# Mutating a nanobody against aminopeptidase N from Pontibacterium

The target, Pontibacterium aminopeptidase N (possibly a single domain of it): MNATTCPTPSPLNDEAFISAFEDLSLSPELFDHKGHMRICWLYLNRYSLDIALQRTCDGIQSYATSLGATDKFDYPLTAAFVRIMSQRVDADTTANWATFLDQNKDLVDDAKGVIRQYDATLVK

The starting nanobody, numbered sequentially along its chain: DVQLVESGGGLVQPGGSLRLSCAASESDFSLYYMAWYRQGPGEQRELVAVISPTGGAAYADSVKGRFTISRDNAKNMVYLLMSNLRPEDTAVYYCNRLNGSPWGQGTQVTVSS

Here is the predicted structure of the unmutated complex.
């Protein structure tokens, strides 16, 4: 038995990521900030803004509920994030996740700052 | 307009079981997260269970292991199977989209010895 580490989970492909999120089996280690961005990005590439917004917000709320963390979910903040992401997805011609992350490092590194510029009332 | 019709409530002894049903008139029902809520006497409405469009379910801690939410997208139905009922489960039960409005009339569940 290796004494150093367990293997890290392999990255899930897009369909497996969505499925794990929706059946509430997605590991919390895969649902960090980039994981939140990824589910939002996937839905925005598959659905209209209205549907993607509902599925992202409601899905994140359901995921938080499954972990007993419902008080940490902020619907207005999450909805604003989806709307910002929608603008970025609309500007992106590649529909490639790795490229999207590279082109949107401000969202990766300082999402609160980006949200504050969008609507300062949402960030305290 | 969305209409929600809850049914299946009633008077039951502690330890008993009930199955609640919800008929939803929603053209895009299969796309929505659906939920059961309850409101006890003098209490705020609280989330009991939520089910994703594809069947993933999460529960409030107070009902985990006793309640099961399910859905039938072909019939636009949501269900709540309640087992091992306790007096504190006494409430009016409502279904809705998660974060949806307006509310239906609900169905009364009373657990009494």

All structures and binding outcomes described here are computational predictions rather than measurements.

## Y33N/G56I

Introducing Y33N/G56I into the starting design, the initial template, brings a large decline in predicted binding. The binder's Y33, in CDR1, lies against helical target residues D58, G59 and S62, while its G56, in CDR2, only grazes target E22, D23 and L24. The candidate cannot be placed reliably on the target. Either the lost ring or the bulk added at a flexible glycine could be responsible, and the template is unchanged.

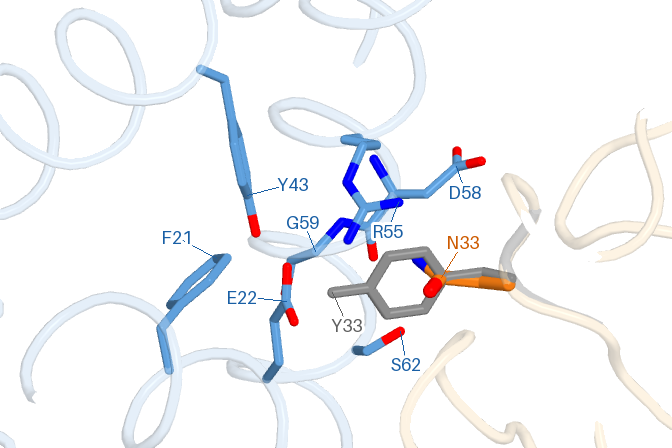
Y33N laid onto the template's pose near target D58, G59 and S62, with the old side chain gray, the new one orange and target residues blue. Each close-up shows one of several predicted models, with close polar atoms joined by dashes; the description keeps to bonds found in a majority of the models.

## Y33D/P53Q/R97D

The prediction for Y33D/P53Q/R97D is a large loss, and the candidate is set aside. In the template, the binder's P53 (CDR2) rests against target R55, and its R97 (CDR3) brushes target Q54. No dependable complex emerges. Aspartate at binder position 33 would put a negative charge near target D58, a plausible penalty, although the three mutations cannot be separated.

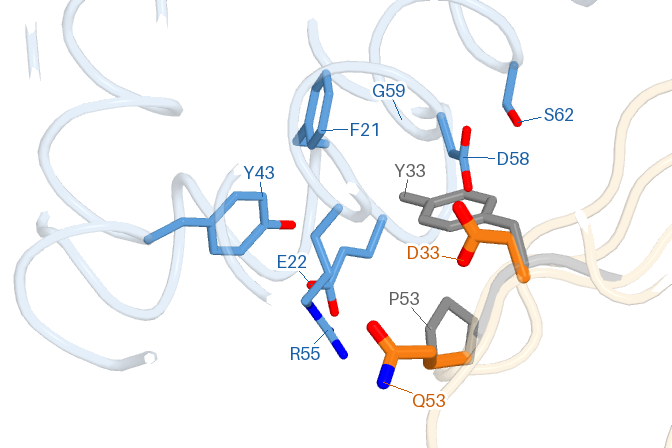
Y33D and P53Q laid onto the template's pose, with target E22, R55, D58, G59 and S62.

## Y33F/A58Y

With Y33F/A58Y, computed affinity shows no real departure from the template, which is retained. The binder's F33 meets target D58, G59 and S62 just as tyrosine does, suggesting that the ring matters more than the hydroxyl. In CDR2, Y58 keeps alanine's contact with target T65 but exchanges target S66 for L24. Elsewhere, binder R97 gains a hydrogen bond to target Q54, and binder V50 loses contact with target S62. These changes may offset one another.

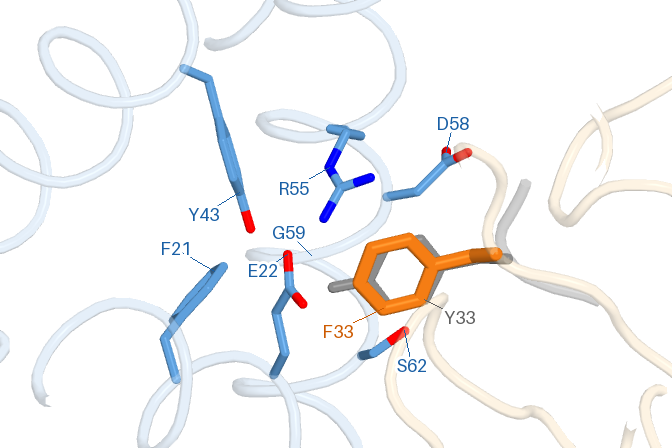
Y33F beside target R55, D58, G59 and S62.

## Y32F

After Y32F, the binder is predicted to hold the target more tightly than the template does. This CDR1 ring lies against target Q54 both before and after the mutation, and binder R97 gains a hydrogen bond to the same glutamine. That bond also appears in the previous candidate without a net gain, so it is an incomplete explanation. The site may simply prefer a less polar ring. The Y32F candidate becomes the template.

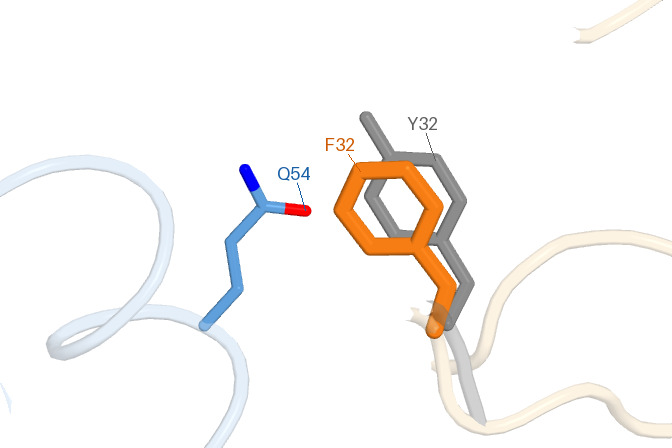
Y32F beside target Q54.

## Y33Q

Y33Q is expected to lower affinity sharply, and it is not adopted. The contacts of the binder's tyrosine with target D58, G59 and S62 give way to an uncertain binding arrangement. Here the loss can be assigned to position 33 alone. Glycine leaves a shallow, open patch on a helix, and a flat ring probably covers target G59 better than a flexible polar chain can.

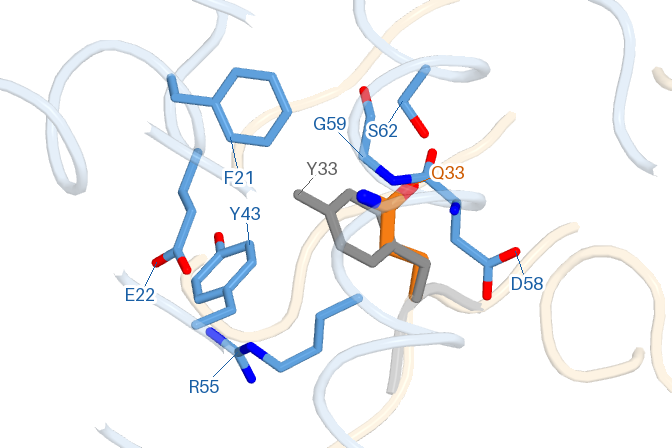
Y33Q laid onto the template's pose, with target R55, D58, G59 and S62.

## S52R

Introducing S52R produces a steep decline in predicted binding, so serine stays. The binder's S52, in CDR2, forms a hydrogen bond to the backbone of target E22, whereas the arginine candidate has no trustworthy placement. Although arginine might seem a natural partner for glutamate, a bond to the backbone requires a close approach, which the much longer side chain probably obstructs.

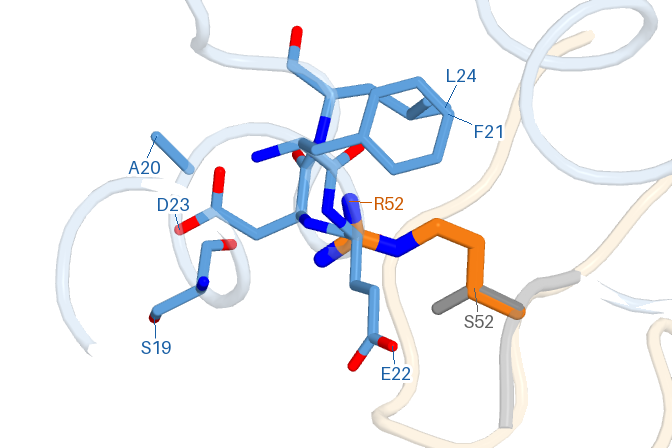
S52R laid onto the template's pose, with target F21, E22, D23 and L24.

## N99S

The computed result for N99S is a loss of binding. The binder's N99, in CDR3, forms hydrogen bonds to target D58 and Q61 and touches target Y75. Serine keeps the Y75 contact and bonds to D58 through the backbone, but the link to Q61 disappears. The smaller residue apparently surrenders an interaction without supplying anything in exchange. The template keeps N99.

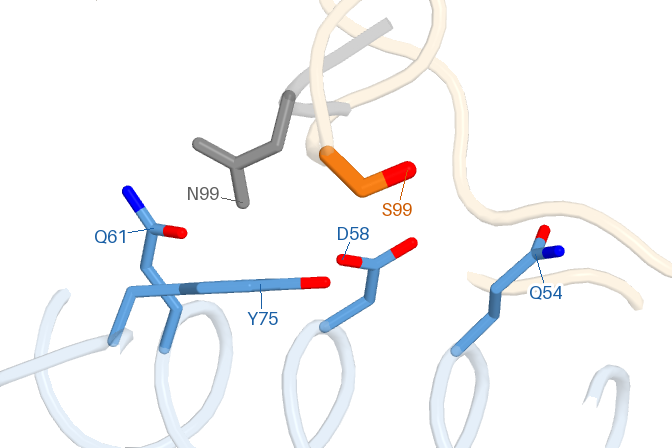
N99S among target Q54, D58, Q61 and Y75.

## F32S/Y33N/R97Q

For F32S/Y33N/R97Q, predicted affinity falls far below that of the template, which remains in place. The mutations remove the binder's F32 ring from target Q54, its Y33 ring from target D58, G59 and S62, and the arginine that hydrogen-bonds to Q54. The resulting complex is too uncertain to interpret. Small polar residues probably cannot replace so much aromatic surface, but no individual mutation can be blamed.

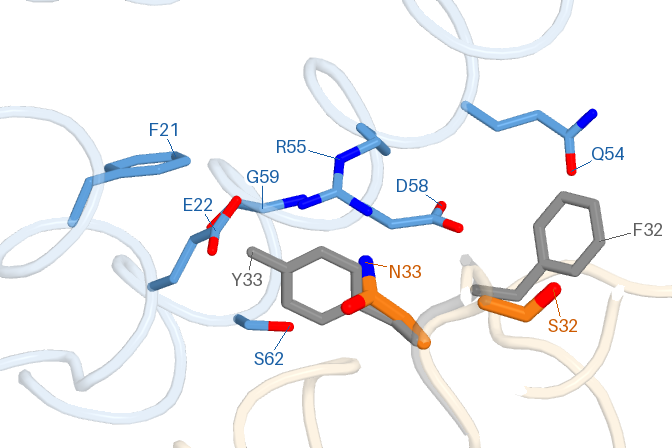
Y33N and F32S laid onto the template's pose, with target Q54, D58, G59 and S62.

## T54F/A58Y

After T54F/A58Y, the binder is predicted to hold the target far more loosely, and neither mutation is kept. In the template's CDR2, T54 is at the fringe of target E22, and A58 sits against target T65 and S66. The candidate finds no convincing orientation. Because A58Y is tolerated alongside Y33F, suspicion falls on the phenylalanine near the acidic E22, or on the two bulky residues together, though the backgrounds differ.

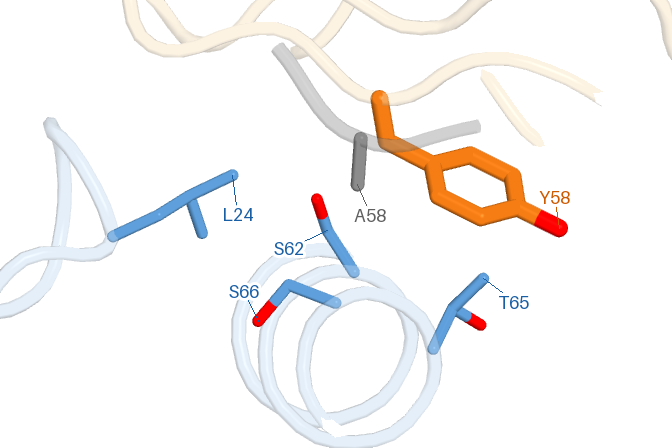
A58Y with target L24, S62, T65 and S66.

## P53D/L98N/N99I

P53D/L98N/N99I is expected to raise affinity, and all three mutations enter the template. The binder's D53 replaces proline's contact with target R55 by a salt bridge, while also approaching the like charge of target E22. In CDR3, polar and nonpolar roles are exchanged. Where L98 rests against target D58 and Q61, N98 hydrogen-bonds to D58 and touches target Y75. I99 gives up asparagine's bonds to D58 and Q61 and lies against target L53, Q54 and Y75, a surface suited to a hydrophobic side chain.

The surrounding contacts also shift. Binder Y33 gains a backbone hydrogen bond to target Q54 and contact with target R55, and binder Y37 bonds to target Q61. The hydrogen bonds from binder S52 to target E22 and from binder R97 to target Q54 are lost. The gain belongs to the combination.

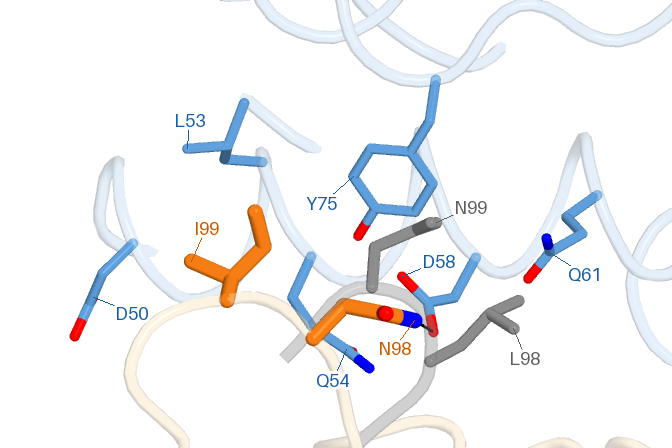
N99I and L98N, with the old binder laid onto the new pose, among target L53, Q54, D58, Q61 and Y75.

## A57M

Introducing A57M causes a large drop in predicted binding, and the template keeps alanine. This binder residue in CDR2 makes only glancing contact with target L24, yet the methionine candidate cannot be positioned with any assurance. So slight a contact does not explain the size of the loss. The longer side chain may crowd the interface or disturb the loop.

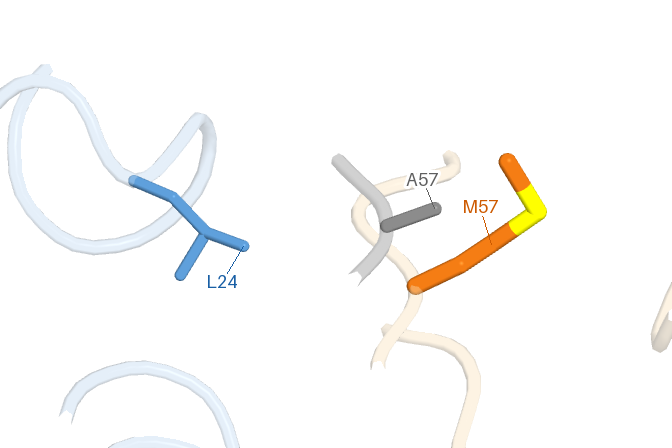
A57M beside target L24.

## D53P/I99L

The prediction for D53P/I99L is a gain, and this candidate becomes the template. Restoring the binder's P53 trades the salt bridge with target R55 for simple contact and removes the negative charge near target E22. Binder L99 meets the same target residues as isoleucine: L53, Q54 and Y75. Binder S52 again touches target E22 and bonds to its backbone, binder R97 settles against target Q54, and binder Y37 loses its bond to target Q61.

The salt bridge is evidently dispensable. Relief of charge repulsion, proline's rigidity or a better fit of leucine could each contribute to the improvement.

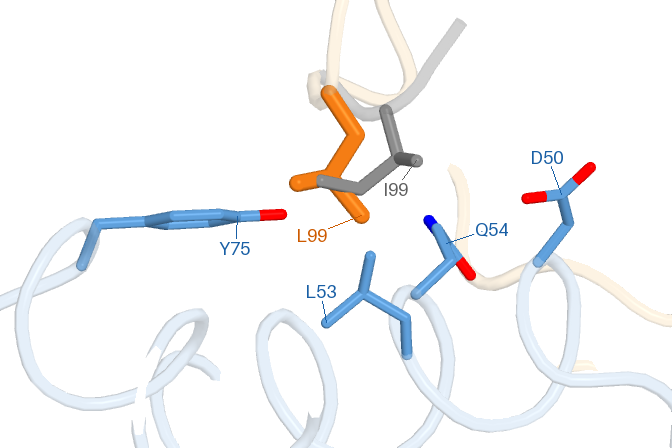
I99L among target D50, L53, Q54 and Y75.

## Y33S/L99V

With Y33S/L99V, computed affinity declines steeply, leaving the template unchanged. The binder's Y33 now spans target R55, D58, G59 and S62 and forms a backbone hydrogen bond to target Q54, while its L99 covers target L53, Q54 and Y75. Both replacements are smaller, and no reliable complex results. Lost surface at either site, or both, is a likely cause.

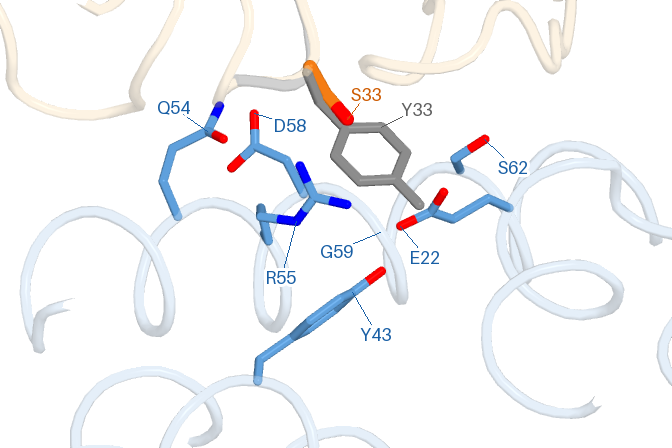
Y33S laid onto the template's pose, with target Q54, R55, D58, G59 and S62.

## S52T/A58F

After S52T/A58F, the binder's predicted hold on the target is much weaker, and both mutations are discarded. Binder S52 bonds to the backbone of target E22, and binder A58 fits against target S62, T65 and S66. The candidate's placement is unresolved. Threonine retains a hydroxyl, but its extra methyl may hinder the close approach. Phenylalanine could also crowd the helix, although the earlier tolerance of tyrosine at position 58 argues against a simple size limit.

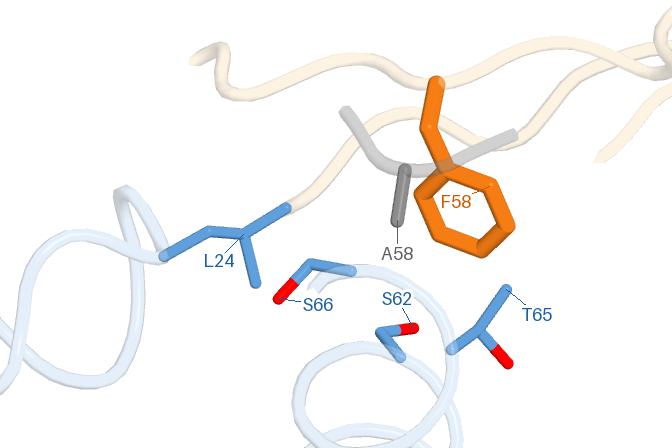
A58F with target L24, S62, T65 and S66.

## D28E/F32V/Y33M

D28E/F32V/Y33M is expected to reduce affinity greatly and is not carried forward. In the template's CDR1, D28 hardly reaches target I51, F32 lies against target I51 and Q54, and Y33 covers the helix around target G59. No credible binding geometry is found. Valine and methionine are hydrophobic but lack flat rings, suggesting that hydrophobicity alone is insufficient, though D28E may also contribute.

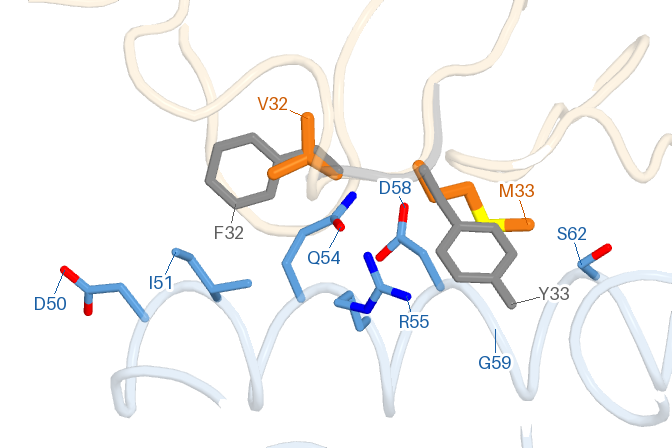
Y33M and F32V laid onto the template's pose, with target I51, Q54, D58, G59 and S62.

## Y33K/Y59N/R97S

Introducing Y33K/Y59N/R97S leads to a large decline in predicted binding, so the template stands. Besides Y33, the mutations replace the binder's Y59, a CDR2 residue at the edge of target T65, and its R97, which rests against target Q54 and shares a backbone hydrogen bond with it. The candidate has no well-defined position on the target. Lysine could in principle pair with target D58, but any such attraction appears insufficient to offset the losses.

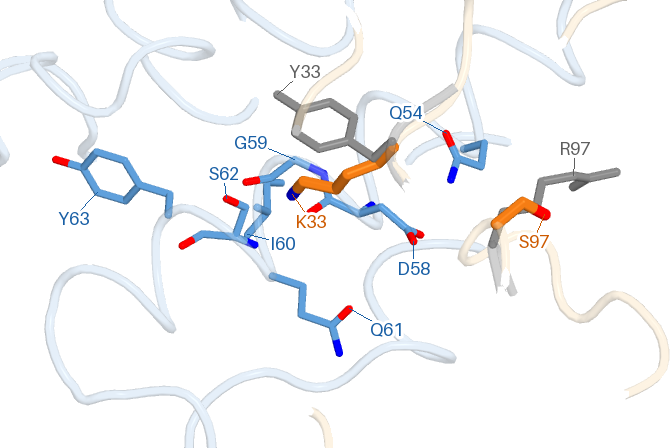
Y33K and R97S laid onto the template's pose, with target Q54, D58, G59 and S62.

## F32Y/Y33V/Y59H

The computed result for F32Y/Y33V/Y59H is a large loss, and none of the mutations is retained. F32Y reverses an earlier gain beside target I51 and Q54, Y33V removes the ring over target G59, and Y59H alters a marginal contact with target T65. The modelled complex is unreliable. Since the starting design accommodates Y32, valine at binder position 33 is the likeliest main cause, though it is not tested alone.

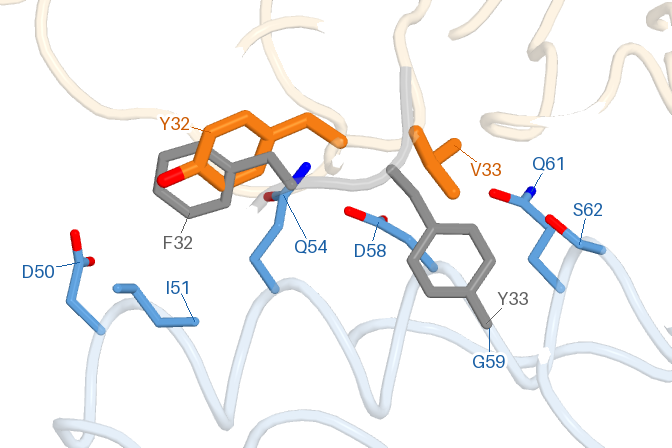
Y33V and F32Y with target I51, Q54, D58, G59 and S62.

## F32H

With F32H, predicted affinity declines from that of the template, which keeps phenylalanine. The binder's H32 preserves the contacts with target I51 and Q54 and even adds a hydrogen bond to Q54, but binder R97 no longer rests against that glutamine. Together with the tyrosine comparison, this suggests that a nonpolar ring is worth more here than an additional polar interaction.

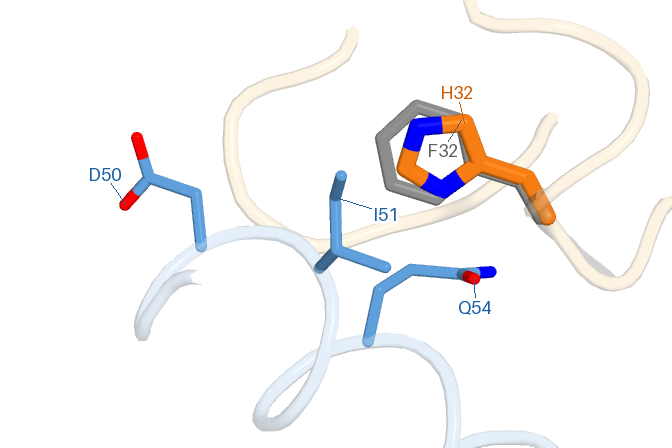
F32H beside target D50, I51 and Q54.

## The final design and the target's preferences

The best design overall carries Y32F/L98N/N99L relative to the start: DVQLVESGGGLVQPGGSLRLSCAASESDFSLFYMAWYRQGPGEQRELVAVISPTGGAAYADSVKGRFTISRDNAKNMVYLLMSNLRPEDTAVYYCNRNLGSPWGQGTQVTVSS

Its predicted binding is far better than that of the starting design, and its interface is modelled with confidence.

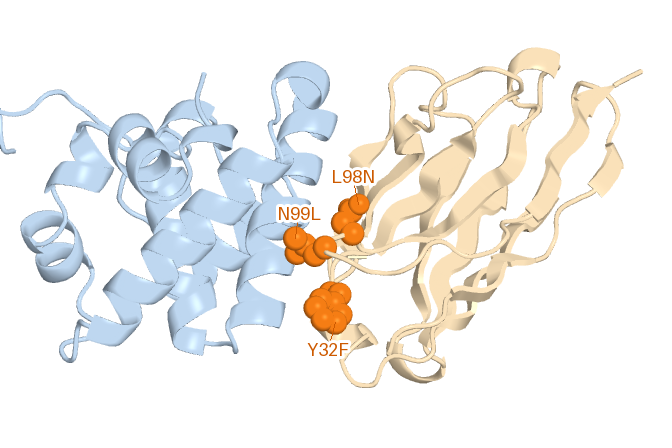
The whole final complex, with the target pale blue, the binder pale orange and the side chains that differ from the start shown as orange spheres.

The predictions favor a binder that covers the helical target surface from I51 to S66 with aromatic CDR1 residues. Binder position 33 needs a ring over target D58, G59 and S62: tyrosine serves, phenylalanine is tolerated in the one combination tried, and every candidate with a nonaromatic residue there fares far worse. At binder position 32, against target I51 and Q54, phenylalanine is preferred to tyrosine or histidine.

In CDR3, the favored arrangement combines a polar N98, bonded to target D58, with a hydrophobic L99 against target L53, Q54 and Y75, although neither is tested alone. Binder R97 supports this region at target Q54. In CDR2, the predictions favor a small S52 at the backbone of target E22 and P53 against target R55. Binder T54 bonds to target E22, and binder L31, L47, V50 and A58 complete the contact along the helix.

The changes to avoid, by these predictions, are removing the ring at binder position 33, making position 32 more polar, shrinking position 99 to serine, and placing long side chains at positions 52 or 57. Bulk at positions 54 and 58 also warrants caution. An added hydrogen bond or salt bridge does not by itself ensure better predicted binding to this target.